# Side-chain changes in a nanobody against a Streptomyces I36 protein

The target is a protein of peptidase inhibitor family I36 from an unclassified Streptomyces, and the binder is a nanobody (VHH).

Target sequence: MSGCGPGAPTSDDYECSDEYVCLYGGHAGRGATFSTHDAVSGLRAVGFDDRARSAFNSTSEDRCLYQNENFGGEWRLVEPGETGDLTGESDRAVSSLRPEPEGGR

Starting nanobody: QVQLQESGGGLVQAGGSLRVSCAASGRGSSSYNIAWFRQAPGKEREFLAAMFWNGNMLYGDSVRGRFTISRDYAKNSVDLQLDGLRPEDTAVYYCAAFKGTPDVEDPRYMDYWGQGTQVTVSS

Modelled complex:
Amino acid sequence: MSGCGPGAPTSDDYECSDEYVCLYGGHAGRGATFSTHDAVSGLRAVGFDDRARSAFNSTSEDRCLYQNENFGGEWRLVEPGETGDLTGESDRAVSSLRPEPEGGR
Amino acid sequence: QVQLQESGGGLVQAGGSLRVSCAASGRGSSSYNIAWFRQAPGKEREFLAAMFWNGNMLYGDSVRGRFTISRDYAKNSVDLQLDGLRPEDTAVYYCAAFKGTPDVEDPRYMDYWGQGTQVTVSS
């Protein structure tokens, strides 16, 4: 390991098609990846319900990630260009997502 | 009835690239999602990636970063670009069509299968 201690820490691995929101099944952009450019009212239908542990919003608009299907429950905003782990109650708890609606929810 | 035809398989040197294509035809075929799987000798069929009818995409963990799924509107196909190929990528690559499913990565829930195209990677 050039210049590093034992075993590299997790490195970021965020890859996301331009103008998509990507949800990752692991931390730091790792694992299985679901990508969408539109609203998704139910991640169960695509096999990704409650699987996301990190996200990358590669779109130009704010995106809201919701705890329940049909944009319900607690939610978190992911800004354009933002990458990062979903923490706390957002970790492995996302069931729907959409562009931020007018009024911020 | 949906019919799926894979093409683009072949023999390639390690480190090389190959593009496999899945053409769907038949009544209602445009409303189906398309998944790519592969099966190496002695192994179970493994999910690689899916292209949903609305442009959403799902990648399995094992091939993320090396394989890219896309829709080719000129050929009316769902393609899988295979980059950085290694001998362990040698397998029959299958496309499959599906609609709603409790598990996109489970081959038992696919509605239709193609016949497969062989990809062989030599060292």

Numbering is sequential along each chain and follows no antibody scheme. The target's site includes a strand from Thr33 to Thr36, a helical turn bearing Val46, and loop residues such as Tyr20, Phe48 and Arg51.

In the starting design, the binder's CDR2 loop pairs with that strand through backbone hydrogen bonds. Its CDR3 loop reaches target Val46 and Arg51, while its framework Arg64 rests against target Tyr24. All structures and outcomes here are computed, with no laboratory measurement behind them. Each trial changes the best binder so far, called the parent, and is judged against it.

## Trial 1: D103Y

D103Y, in CDR3, is predicted to be beneficial. Neither the aspartate nor the tyrosine holds a steady contact with the target, so direct contacts do not explain the gain. The change is carried forward.

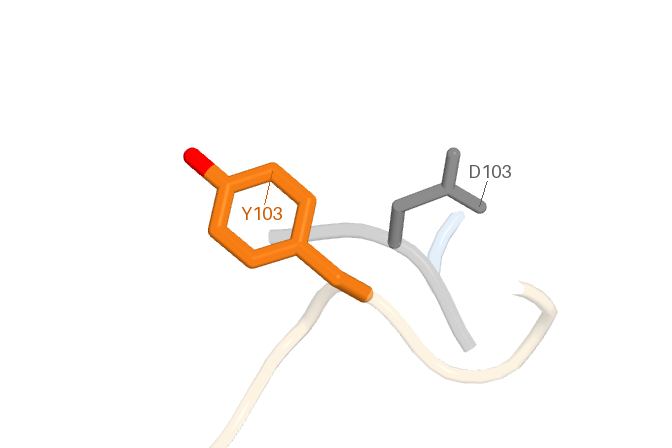
D103Y, with the old side chain in gray and the new in orange; target residues, blue in close-ups, are too distant to be drawn here. Only one of the repeated predictions is pictured each time, with dashes for its possible hydrogen bonds; the text counts only contacts that most of the models share.

## Trial 2: M110K

With M110K, also in CDR3, computed binding goes up. Neither side chain engages the target steadily, but binder Thr101 gains a backbone-to-backbone hydrogen bond with target Ala45. The lysine may therefore act indirectly, by altering how the loop sits. This variant becomes the parent.

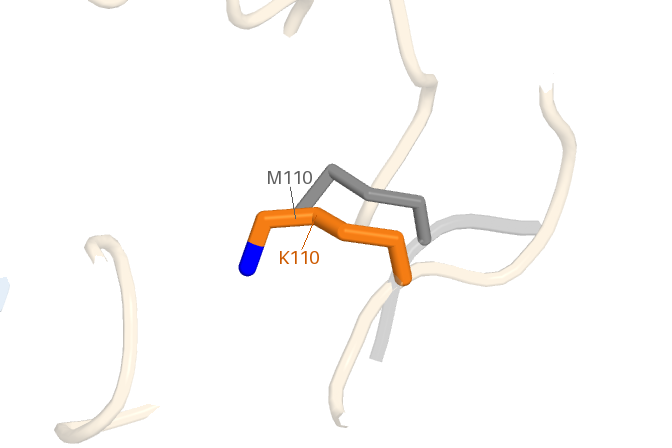
M110K, with no target residue near enough to be drawn.

## Trial 3: E105Q

E105Q is predicted to weaken binding greatly. In the parent, Glu105 of CDR3 forms a salt bridge with target Arg51, whereas the variant cannot be placed reliably on the target. Glutamine has nearly the same shape but no charge, which suggests that the charge is what matters. The parent stands.

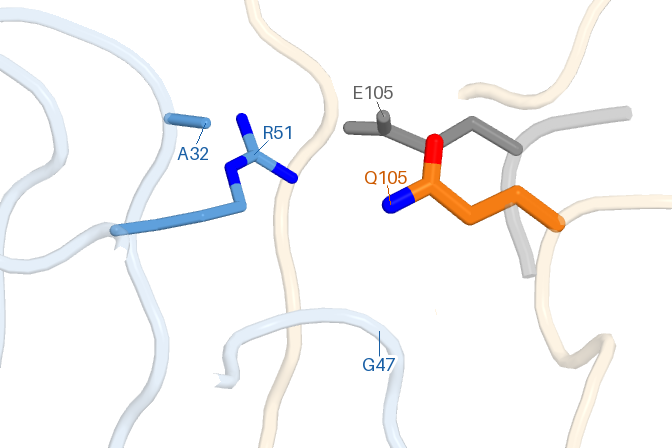
E105Q beside target Ala32, Gly47 and Arg51.

## Trial 4: L58A and G100Y

Together, L58A in CDR2 and G100Y in CDR3 are predicted to be deleterious. Binder Leu58 lies against target Phe34 and Phe48, while alanine reaches only Phe34. Binder Gly100 grazes target Ala45, and tyrosine makes fuller contact with it.

Elsewhere, binder Tyr103 meets target Arg51, binder Val104 trades its contact with target Val46 for a backbone hydrogen bond with Gly47, and binder Arg64 rests on target Thr33 instead of hydrogen bonding to it. Lost hydrophobic packing is a plausible cause, but the two changes cannot be separated. Neither is kept.

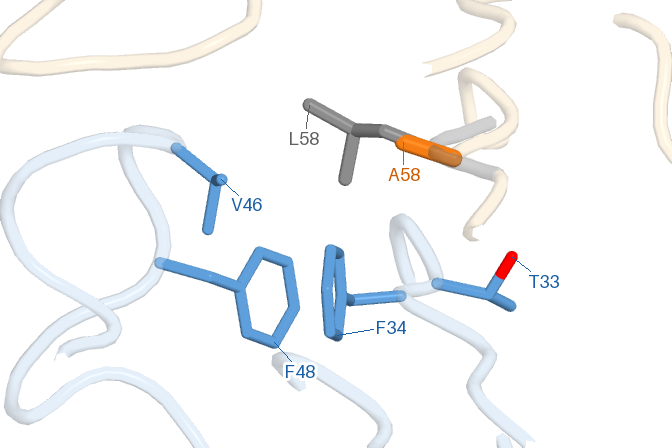
L58A with target Thr33, Phe34, Val46 and Phe48.

## Trial 5: L58K

The L58K variant is predicted to bind far more weakly and is discarded. It yields no trustworthy model of the complex. The parent's leucine sits against target Phe34 and Phe48, and burying a charged lysine in this nonpolar patch is probably costly.

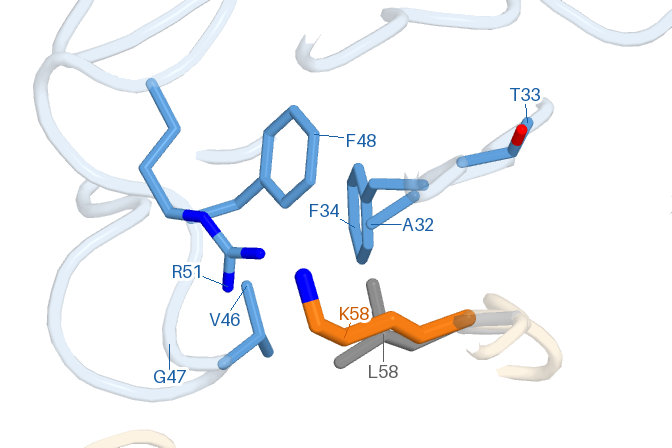
L58K laid onto the parent's pose, near target Phe34, Val46, Phe48 and Arg51.

## Trial 6: P102H and K110M

Computed binding goes down sharply when P102H is combined with K110M in CDR3. Binder Pro102 rests on target Arg44, whereas histidine only brushes target Gly47. The restored Met110 makes no steady contact. The backbone bond from binder Thr101 to target Ala45, which arrived with Lys110, disappears, although binder Asp61 gains a hydrogen bond to the backbone of target Gly31. Either change could contribute to the loss, and both are dropped.

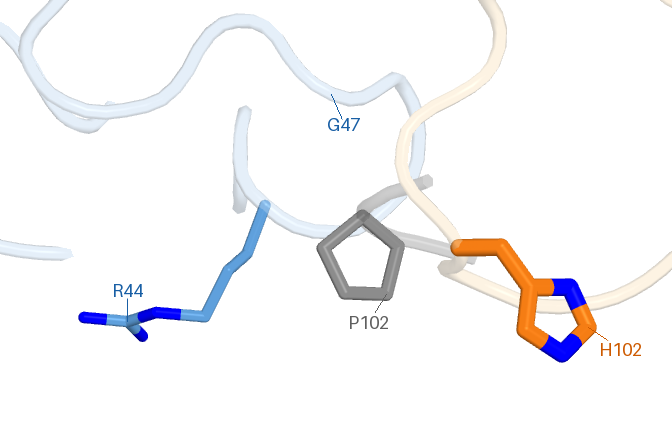
P102H with target Arg44 and Gly47.

## Trial 7: P102E

P102E is predicted to be strongly deleterious. A glutamate might seem a good partner for target Arg44, which the proline touches, yet the variant finds no reliable binding position. Proline's ring restrains the backbone, and that restraint may matter more than a complementary charge. The parent is unchanged.

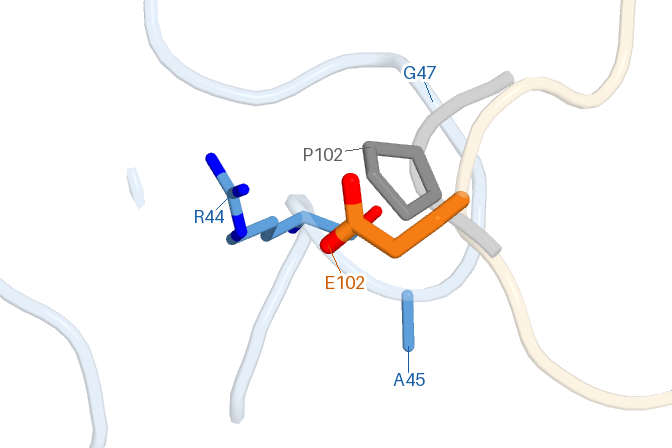
P102E laid onto the parent's pose, beside target Arg44, Ala45 and Gly47.

## Trial 8: P102W

P102W is predicted to weaken binding severely. Tryptophan can stack against arginine, but no dependable complex emerges to show it replacing the proline's contact with target Arg44. A large ring apparently cannot stand in for a compact, rigid one, and the binder keeps Pro102.

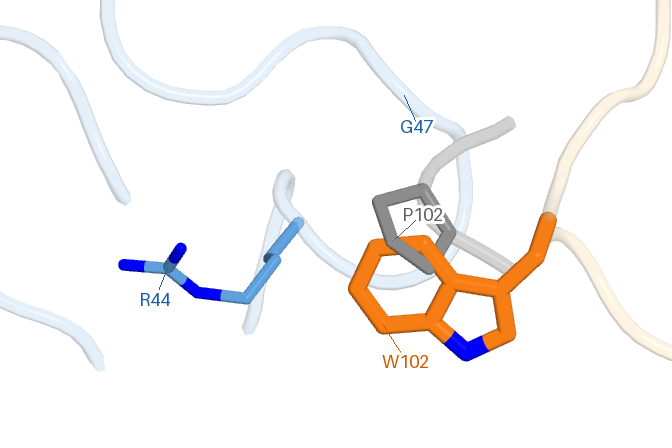
P102W near target Arg44 and Gly47.

## Trial 9: F52M and V104S

With F52M and V104S, the nanobody is predicted to bind much more weakly. Its Phe52 in CDR2 and Val104 in CDR3 both press on target Val46 in the parent, while the variant's placement is uncertain. A flexible methionine and a small polar serine probably cover this hydrophobic residue less well, though their separate effects are unknown. Both changes are rejected.

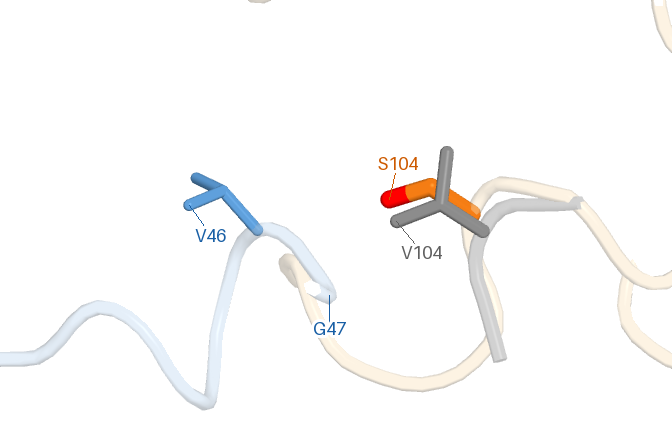
V104S laid onto the parent's pose, with target Val46 and Gly47.

## Trial 10: M57E

M57E, in CDR2, sends computed binding down steeply. The methionine lies against target Tyr20 and Ser35 and pairs with the Ser35 backbone. Glutamate keeps the backbone bond and the Tyr20 contact, and even adds a hydrogen bond to Tyr20, but loses the packing against Ser35. The new bond probably fails to repay that loss and the cost of stripping water from a carboxylate. Methionine stays.

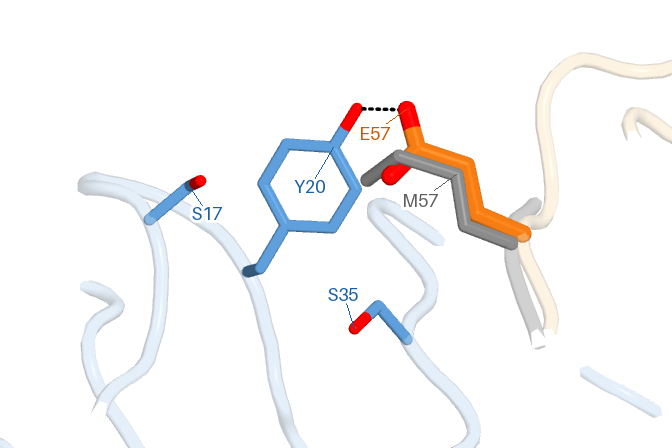
M57E with target Ser17, Tyr20 and Ser35.

## Trial 11: G100A

G100A is predicted to strengthen binding. Glycine and alanine both make only glancing contact with target Ala45, so the contacts offer no explanation. Alanine allows fewer backbone conformations and may steady CDR3 while adding little bulk. The change joins the parent.

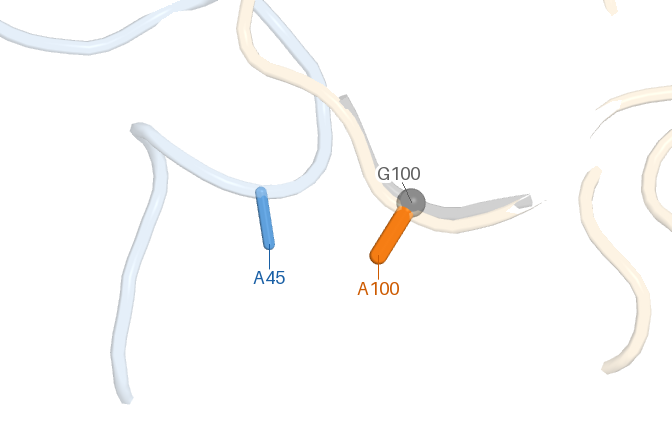
G100A beside target Ala45.

## Trial 12: E105D

E105D is predicted to be highly deleterious and is not kept. The salt bridge to target Arg51 disappears, leaving the aspartate without a lasting partner, and a new contact between binder Tyr59 and target Thr33 does not compensate. Aspartate retains the charge but is one methylene shorter. Taken with E105Q, this suggests that the position needs both charge and reach.

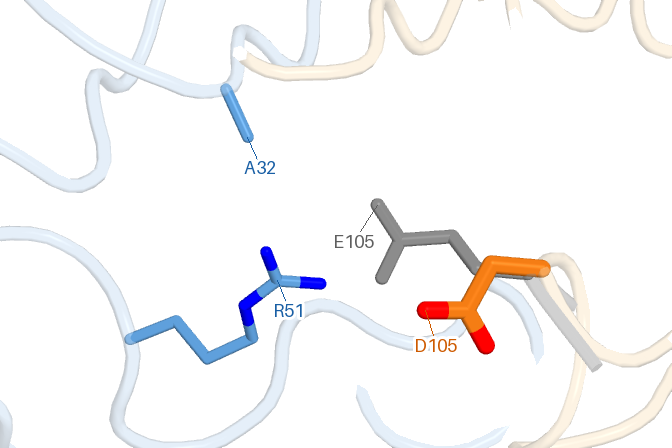
E105D with target Ala32 and Arg51.

## Trial 13: S29A

S29A, in CDR1, is predicted to be neutral. Neither residue has a persistent contact with the target. A salt bridge that the parent makes between binder Arg64 and target Asp13 is lost, with little apparent cost. The parent retains serine.

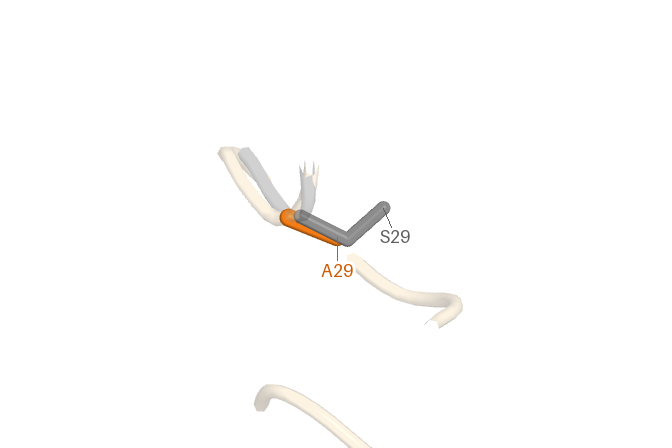
S29A, with no target residue close enough to be shown.

## Trial 14: W53Y and Y59A

The variant carrying W53Y and Y59A, both in CDR2, is predicted to bind more tightly. Binder position 53 has no steady target contact before or after. At position 59, alanine keeps the backbone hydrogen bond that tyrosine makes with target Thr33, since that bond uses no side-chain atoms. The unchanged contacts do not explain the gain, and neither change can be credited alone. Both are carried forward.

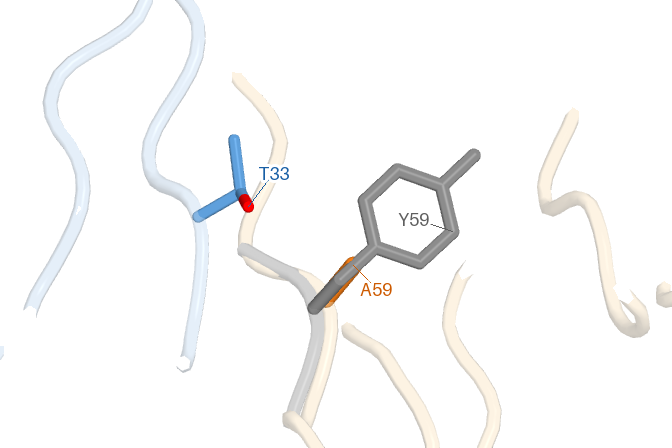
Y59A beside target Thr33.

## Trial 15: N56T and V104Q

Pairing N56T in CDR2 with V104Q in CDR3 is predicted to weaken binding greatly. In the parent, binder Asn56 touches target Phe34 and Thr36 and hydrogen bonds to the latter, while binder Val104 covers target Val46. The variant has no convincing docked arrangement. Branched threonine may fit poorly against the strand, or polar glutamine may be a poor partner for the valine. Neither change is adopted.

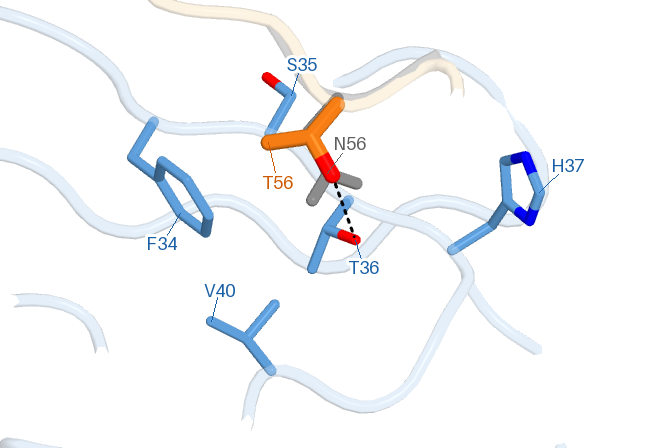
N56T with target Phe34, Ser35, Thr36, His37 and Val40.

## Trial 16: P102D

Computed binding drops far below the parent's with P102D. Aspartate only skims target Arg44, where proline sits snugly. Binder Thr101 still hydrogen bonds to the backbone of target Ala45, but no longer through its own backbone, and binder Arg64 gains contact with target Gly31. These shifts fit the idea that proline holds CDR3 in shape, and it remains in the parent.

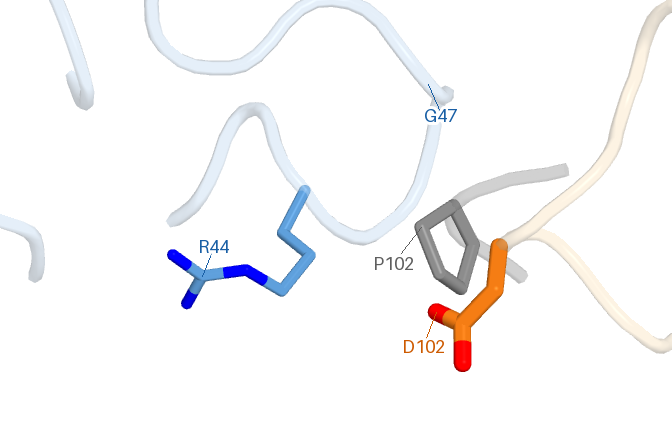
P102D near target Arg44 and Gly47.

## Trial 17: N56S

N56S leaves computed binding about the same. Like asparagine, serine contacts target Phe34 and Thr36 and hydrogen bonds to Thr36, and binder Phe52 now also touches target Phe34. A smaller polar side chain seems sufficient here, but it brings no clear advantage and is not carried forward.

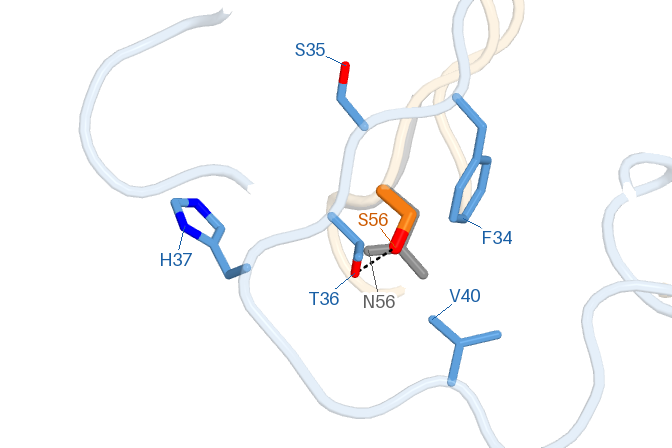
N56S with target Phe34, Ser35, Thr36, His37 and Val40.

## Trial 18: A59S

A59S is predicted to be neutral. The backbone hydrogen bond with target Thr33 persists with serine, as it does with alanine and tyrosine, which suggests that this binder position works mainly through its main chain. The parent keeps alanine.

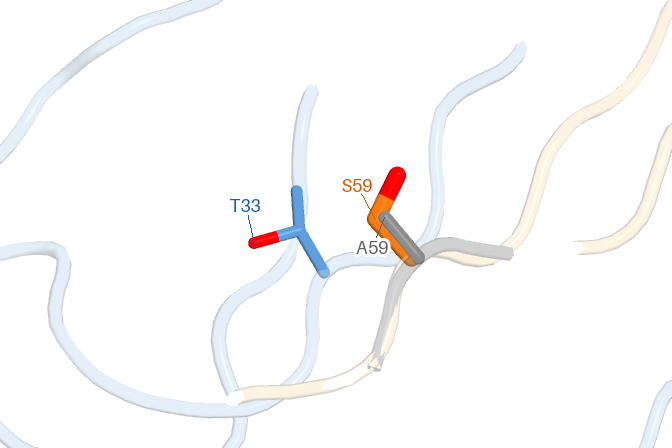
A59S beside target Thr33.

## Trial 19: A100K

A100K is predicted to be strongly deleterious. Lysine loses alanine's light touch on target Ala45 and finds no steady replacement. Elsewhere, the backbone of binder Gly55 gains a hydrogen bond to target Tyr20, and binder Asp61 meets target Ala32. These contacts do not account for so large a loss, although a long, charged side chain may disturb CDR3. The change is discarded.

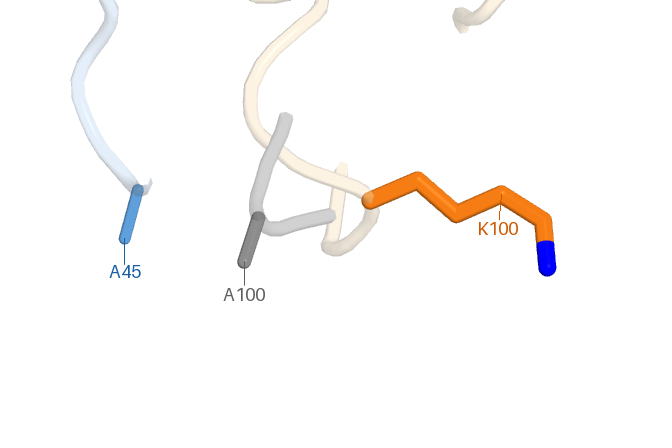
A100K beside target Ala45.

## The resulting design: W53Y, Y59A, G100A, D103Y and M110K

The best design is the parent established in trial 14. It is predicted to bind far more tightly than the starting nanobody, and its interface is modelled with confidence.

Final sequence: QVQLQESGGGLVQAGGSLRVSCAASGRGSSSYNIAWFRQAPGKEREFLAAMFYNGNMLAGDSVRGRFTISRDYAKNSVDLQLDGLRPEDTAVYYCAAFKATPYVEDPRYKDYWGQGTQVTVSS

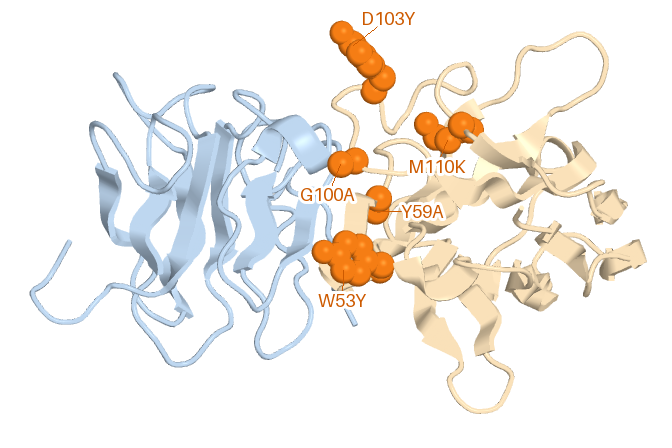
The whole final complex, with the target in pale blue, the binder in pale orange and the side chains that differ from the start as orange spheres.

## What this target wants from a binder

The predictions favor a CDR2 that pairs with the target strand, with the backbones of binder positions 57 and 59 bonded to target Ser35 and Thr33. Alanine or serine suffices at 59. The neighboring side chains are best matched to the surface they meet: asparagine or serine at 56 to hydrogen bond with target Thr36, methionine at 57 against target Tyr20, and leucine at 58 against target Phe34 and Phe48. In the binder's framework, Asp61 touches target Gly31, and Arg64 engages target Asp13, Tyr24, Thr33 and nearby loop backbone, although no trial varies either position.

Around the target's helical turn, the predictions favor hydrophobic binder residues Phe52 and Val104 over target Val46, with the caveat that both are tested only in paired changes. They also favor proline at binder position 102 against target Arg44, a backbone bond from binder Thr101 to target Ala45, and glutamate at 105 to reach target Arg51.

The changes to avoid, by these predictions, are glutamate at binder position 57, lysine at 58 or 100, replacement of Pro102, and a shorter or uncharged residue at 105. The computed gains come from leaving those interface contacts intact and changing side chains that touch the target little or not at all.